# Reading substitutions in a minibinder against the Trp operon repressor

An arginine projects from one helix of the Trp operon repressor of Oceanospirillales, within a site that mixes charged side chains with leucines, valines and methionines. A helical minibinder of 94 residues was modelled against this site. No binding was measured, and every structure and outcome here is a computer prediction.

Target sequence (possibly a single domain of the protein): MLGLIQSQSDKKSLHRVMDVLLTPEEQEAVASRLAIMRALLNGEASQREIASRFGGSIAKVTRCSNYLKRSDEQNKQVLEANI

Starting binder: SRSSLWDDFIDFLANFISPFVDKFRKALDNGGGDSEEVRRLFEEFVKDLQDLGLFLSDPDDGDSSAARAIAAALLLFAAAKRRELLKEARKKRQ

In silico complex, binder last:
Amino acid sequence: MLGLIQSQSDKKSLHRVMDVLLTPEEQEAVASRLAIMRALLNGEASQREIASRFGGSIAKVTRCSNYLKRSDEQNKQVLEANI
Amino acid sequence: SRSSLWDDFIDFLANFISPFVDKFRKALDNGGGDSEEVRRLFEEFVKDLQDLGLFLSDPDDGDSSAARAIAAALLLFAAAKRRELLKEARKKRQ
């Protein structure tokens, strides 16, 4: 109970802070980047399917794939552990 | 209705932050706001949030302003959360 209430309060606070500091374009860019990276790590969809699904270009998906190949395993685990 | 990607991103951040809030609250209950454990936990939290902000941006993607903005937003959130939890802890001890 208390943890669920705290989580909703934290989400509201995060929304507020992000709305102050990020433009809508910056919000869209980072949100789509997270979604693309998670989909690439999942491995069940092609890069073309990922681009279509999340509104990114094939070029953006390829850059995300190359970035993940260069990333430390600890960083990849962050993306997976928070699902 | 469909969840927006932005709502998913906020959920990701909230889940990333939740274990810290639990640890910080426990440390406050054990030793109060001036304990070395509380200081160390907050320093680690700030470092983790900075590293996350850098990881979420790709300099080749032209998102460097977004990375700085995310890091700043997360640091402001962390500072506000710390003040909130310290205030709660002081009220419990009155």

At the start, that arginine, target R33, paired with D58 and D61 in a binder loop. The binder's first and third helices lay against target residues including L14, M18 and V30, while its second helix reached Y67 and L79. Each candidate carried one substitution and was compared with the template, the best design up to that point.

## A73->V

Binder A73, in the third helix, rested against target M18 and L21. With A73->V, the predicted hold on the target loosened. Valine kept those partners and added target V17, but binder A69 lost target L22. A branched side chain may have crowded a space suited to alanine, so the extra contact brought no benefit.

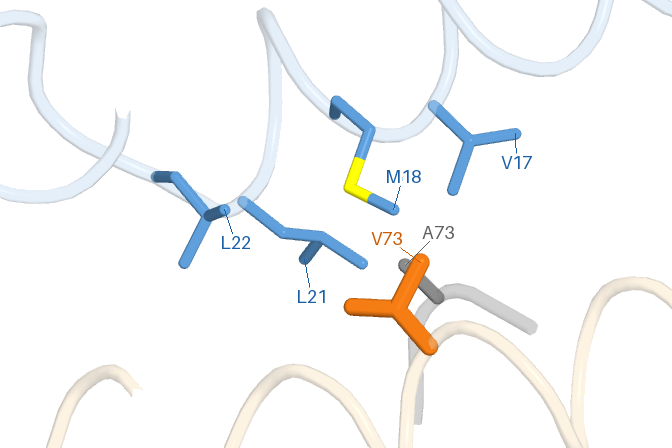
A73->V beside target V17, M18, L21 and L22, with the old side chain gray, the new one orange and target residues blue, as in all the close-ups. Only one of the repeated predictions is pictured each time, with dashes for its possible hydrogen bonds; the text goes by what most predictions agree on, which may be fewer bonds.

## L54->F

Binder L54, in the second helix, only grazed target Y67. When L54->F was introduced, the computed affinity held about steady. The phenylalanine found no lasting partner on the target, which suggests that its added bulk had nothing to press against. The starting design remained the template.

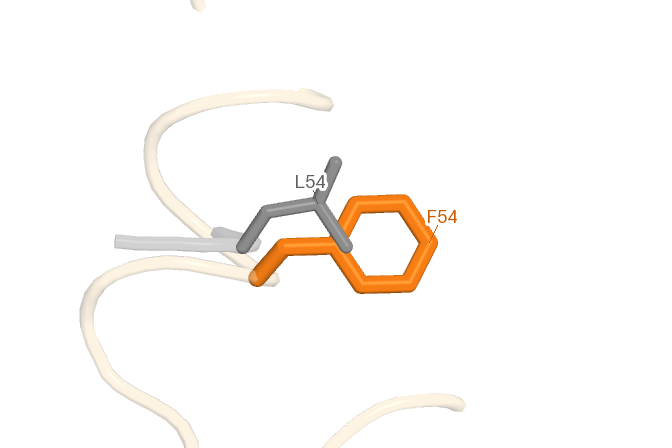
L54->F, with no target residue near enough to be drawn.

## D51->V

Binder D51, also in the second helix, made no consistent contact with the target. D51->V was predicted to leave the binder binding more tightly. Valine settled against target N75 and V78, and neighboring binder L52 reached V78 too. Replacing a carboxylate, which is costly to strip of water, with a nonpolar group probably let this helix close onto the target. This candidate became the template.

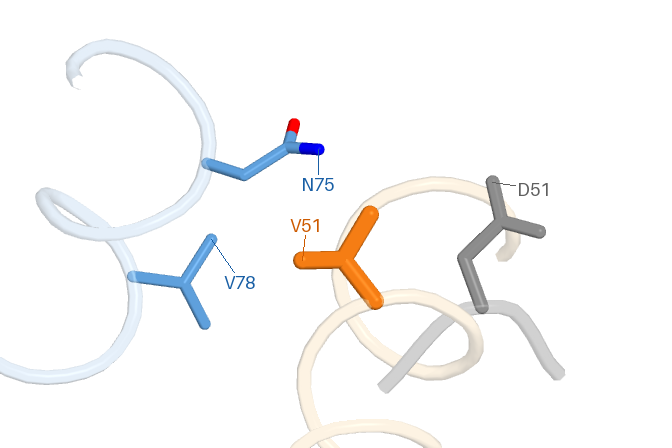
D51->V beside target N75 and V78.

## L76->Q

Binder L76, in the third helix, brushed target L21. L76->Q was evaluated for its effect on binding, and the prediction was unfavorable. Glutamine brushed L21 just as lightly, while binder D60 lost its contact with target R63. These small changes explain little, though a polar amide may be a poor fit for the nonpolar surroundings.

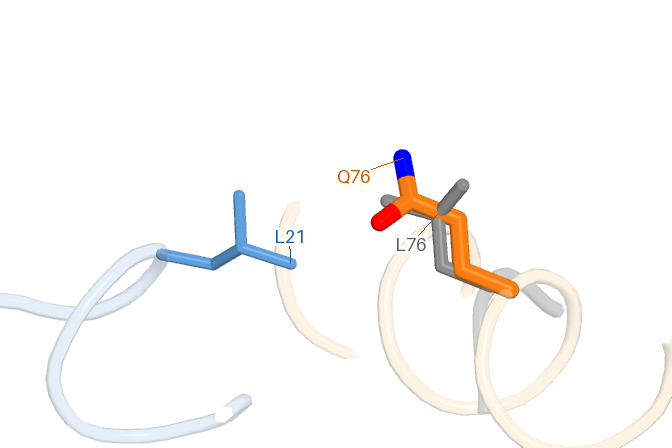
L76->Q beside target L21.

## W6->F

Binder W6, in the first helix, lay against target M18 and Q27. Set against the template, the W6->F candidate ranked lower for predicted binding. Phenylalanine retained both partners and also reached target H15 and A31. Touching more residues need not mean fitting better, and the broader tryptophan ring may have filled this space more completely.

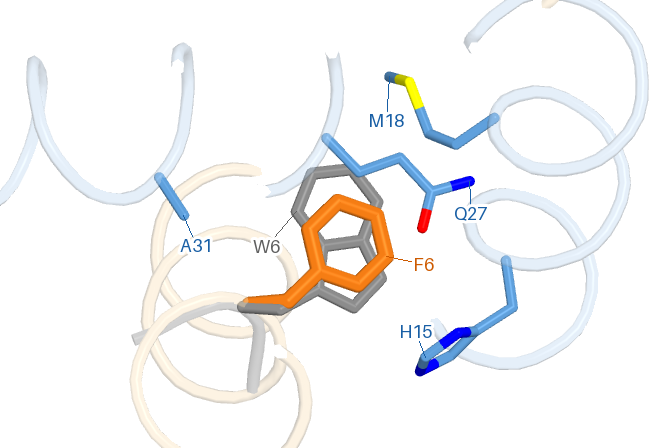
W6->F among target H15, M18, Q27 and A31.

## P19->R

Binder P19 sat within the first helix and had no stable target contact. With P19->R, the modelled grip weakened. Arginine only skimmed target A81 and N82. Binder F12 and F16 picked up N82, but binder V21 lost target Q6 and binder F55 lost target M37. Proline often bends a helix, and removing it may have disturbed a shape that fitted the target.

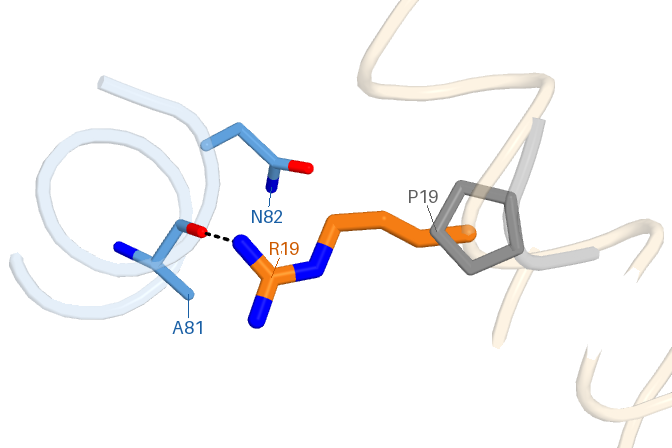
P19->R near target A81 and N82.

## A14->H

Binder A14, in the first helix, touched target K11. The substitution A14->H was made, and the predicted affinity fell. Histidine kept K11 and formed a hydrogen bond to target S7, while binder V21 parted from target Q6. The ring may have been too bulky for such a close approach between helices, and the new bond did not compensate.

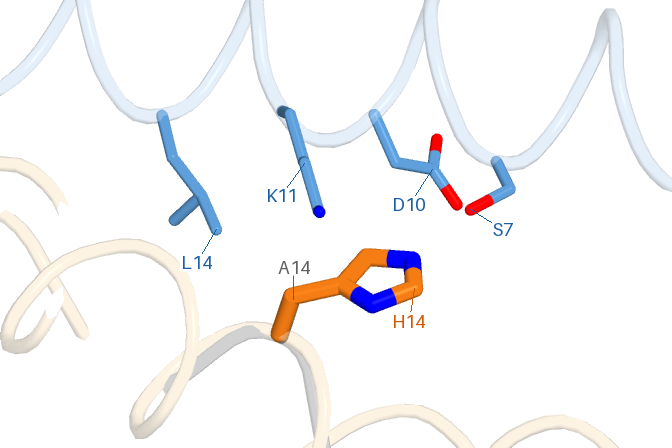
A14->H near target S7, D10, K11 and L14.

## D8->Q

Binder D8, in the first helix, had no regular partner on the target. In the model, D8->Q left the binder binding about as tightly as before. Glutamine likewise stayed clear of the target, and no contacts changed elsewhere. The negative charge here appeared dispensable, and the template was kept.

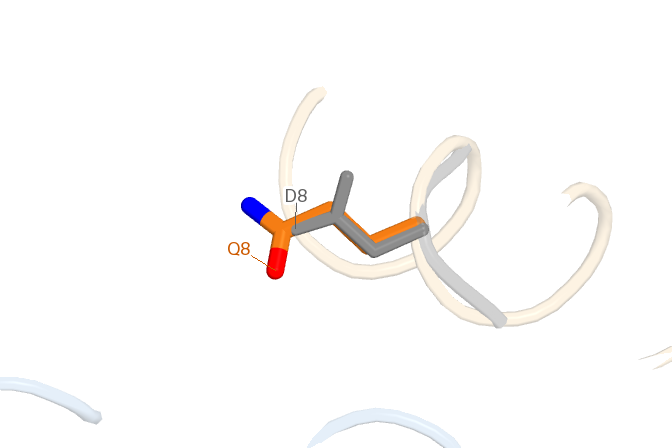
D8->Q, with no target residue close enough to be shown.

## R2->P

Binder R2, at the start of the first helix, formed a salt bridge with target D19. R2->P was assessed, and its predicted effect on binding was neutral. Proline gave up the bridge and merely grazed target E28. An exposed ion pair near a chain end often contributes little, and helices tolerate proline in their first turn. The substitution was not carried forward.

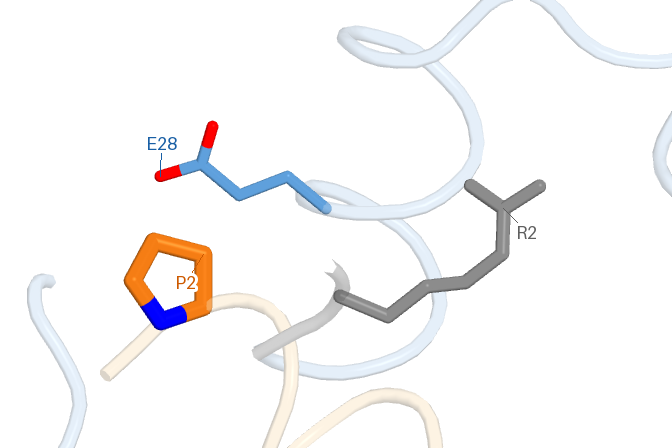
R2->P near target E28, with the old binder laid onto the new pose.

## D60->Q

Binder D60, in the loop after the second helix, leaned on target R63. Compared with the template, the D60->Q candidate ranked about equally for computed binding. Glutamine made only glancing contact with target R63 and R70, but binder D61 gained a salt bridge to R63. The neighboring aspartate may have made up for the lost charge. The template kept D60.

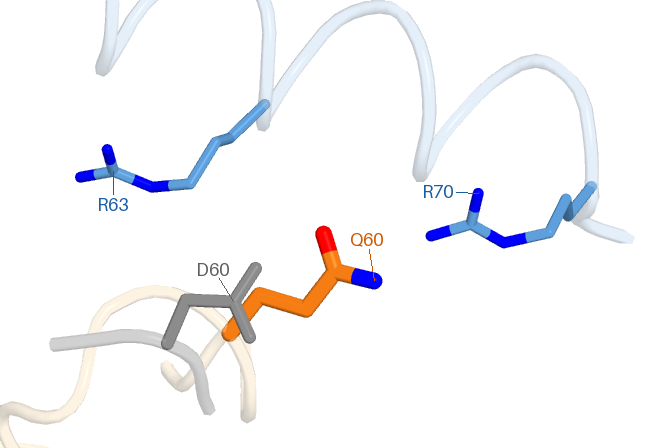
D60->Q near target R63 and R70.

## L5->V

Binder L5, early in the first helix, contacted target F54. With L5->V, the predicted hold was essentially unchanged. Valine rested on target A31 instead, as did binder W6, while binder I10 lost target L14. One nonpolar contact seems to have been traded for another of similar worth, and the template retained its leucine.

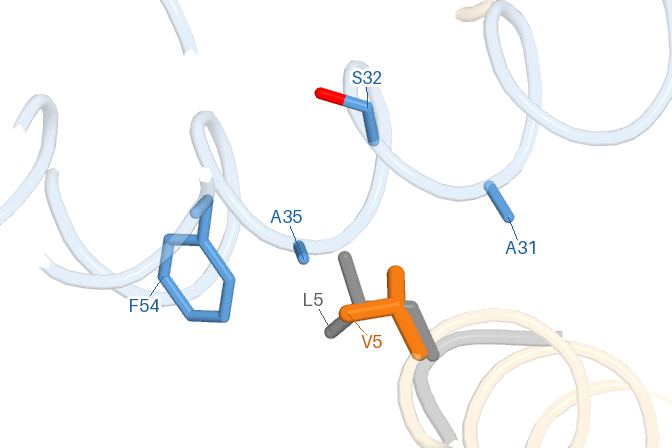
L5->V near target A31, S32, A35 and F54.

## L76->A

Binder L76, with its light touch on target L21, was the site of another substitution. After L76->A, the modelled affinity dropped. Alanine grazed target V17 and L21, while binder A66 lost target E26 and binder I70 lost target M18. Since both a polar and a small replacement fared worse, leucine's nonpolar bulk may help position the third helix despite its slight direct contact.

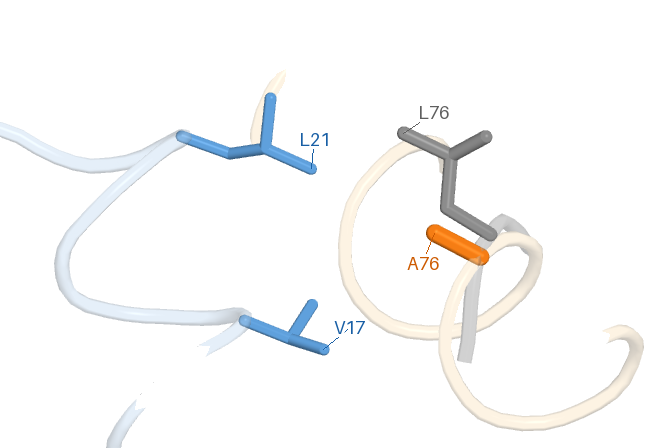
L76->A near target V17 and L21.

## F55->W

Binder F55, in the second helix, sat among target M37, Y67, L68, S71, N75, K76 and L79, and its backbone formed a hydrogen bond with target R33. F55->W was expected to leave the binder binding less tightly. Tryptophan kept all these partners, but binder L52 came away from target V78. The larger ring may have propped the helix away from the target.

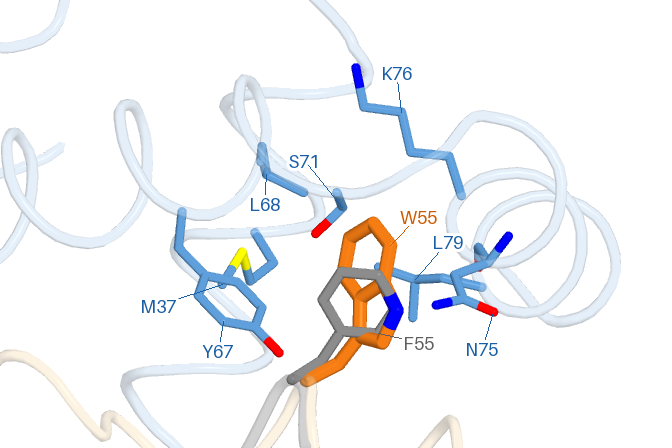
F55->W among target M37, Y67, L68, S71, N75, K76 and L79.

## F55->A

F55->A removed the ring from that same cluster of target residues around Y67 and L79. Its effect on binding was evaluated, and the prediction was favorable. Alanine kept only Y67, L79 and the backbone bond to R33. Binder F12 shifted from target R38 to N82 and I83, and binder L5 gained target A31.

Together with the tryptophan result, this suggests that a ring here hindered the overall fit, however many residues it touched. This candidate, carrying V51 and A55, became the template.

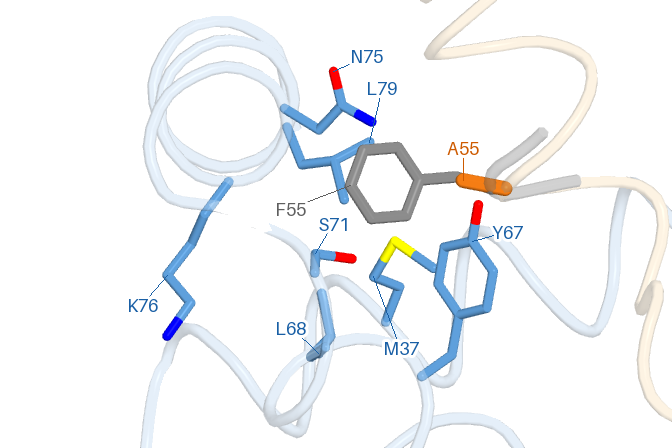
F55->A near target M37, Y67, L68, S71, N75, K76 and L79.

## D29->L

Binder D29, late in the first helix, made no sustained contact with the target. Benchmarked against the template, the D29->L candidate ranked far lower for predicted binding. Leucine did not engage the target either, yet binder L13 and I17 lost target L14, and binder R25 lost its hydrogen bond to target Q6. The effect was apparently indirect, perhaps through the binder's own fold, and the contacts do not reveal its cause.

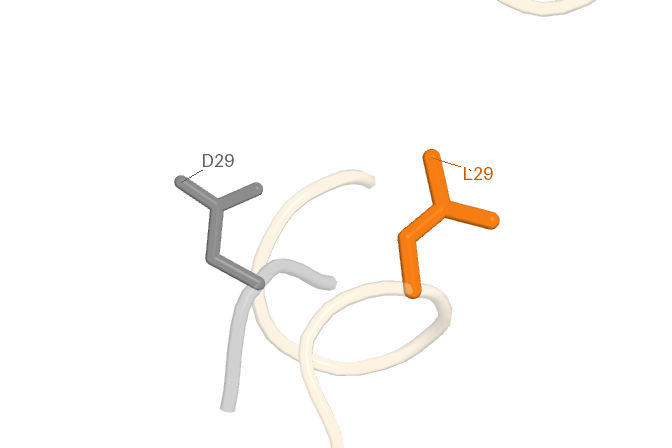
D29->L, with the old binder laid onto the new pose and no target residue near enough to be drawn.

## A14->H on the A55 template

Binder A14 still touched target K11 in the updated template. With A14->H in this setting, the computed hold loosened. Histidine contacted K11 but made no bond to target S7. Binder I17 lost target L14, and the hydrogen bond from binder R25 to target Q6 disappeared. The same result on both templates supports the inference that space here is limited.

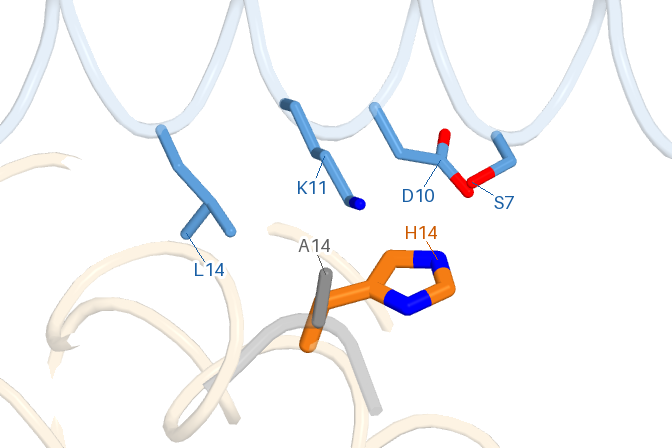
A14->H on the A55 template, near target S7, D10, K11 and L14.

## F9->R

Binder F9, in the first helix, nestled against target V30, A31 and L34. When F9->R was introduced, the predicted affinity fell sharply. The model could no longer place the binder with confidence, so no new contacts could be assigned. Arginine probably removed an aromatic anchor and brought a charge into a nonpolar patch that could not accommodate it.

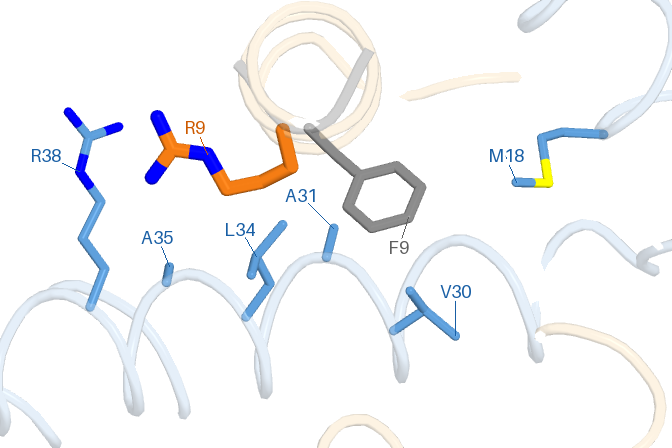
F9->R near target M18, V30, A31, L34, A35 and R38, in an uncertain pose.

## The final design

The best design overall combined D51->V and F55->A. It ranked far above the starting binder for predicted binding, and its interface was modelled with confidence.

Final binder: SRSSLWDDFIDFLANFISPFVDKFRKALDNGGGDSEEVRRLFEEFVKDLQVLGLALSDPDDGDSSAARAIAAALLLFAAAKRRELLKEARKKRQ

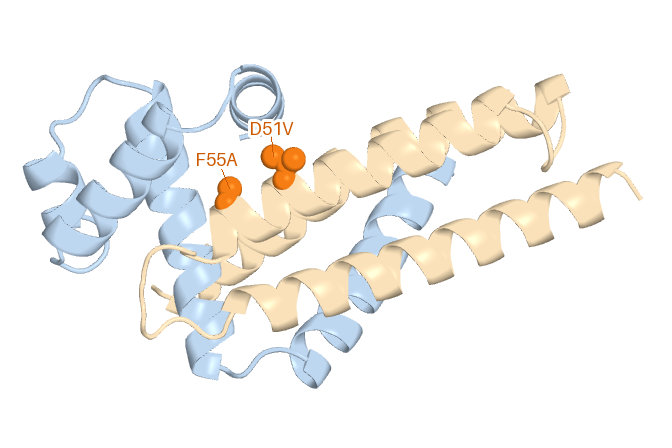
The final complex, with the target pale blue, the binder pale orange and the side chains that differ from the start shown as orange spheres.

## What this target wants from a binder

The predictions favor a nonpolar center built on binder F9, against target V30, A31 and L34, and binder W6, against target M18 and Q27. Binder I10, L13, I17 and F77 also covered target L14, though they were never substituted. On the second helix, the predictions favor valine at binder position 51, facing target N75, V78 and L79, and alanine at 55, with its backbone bonded to target R33. Alanine was also preferred at binder positions 14 and 73, and leucine at 76.

Polar contacts bordered this center in the final model. Binder D58, D60 and D61 faced the target's R33, R63 and R70, while binder D11 and K81 paired with target K11 and D10. Of these binder residues only D60 was varied, and its charge was not essential. Binder positions 2, 5, 8 and 54 also tolerated the substitutions tried.

The predictions argue against a charge at binder position 9, a smaller ring at 6, and added bulk at 14, 55 or 73. They also favor keeping binder P19 and D29, which seemed to matter without contacting the target.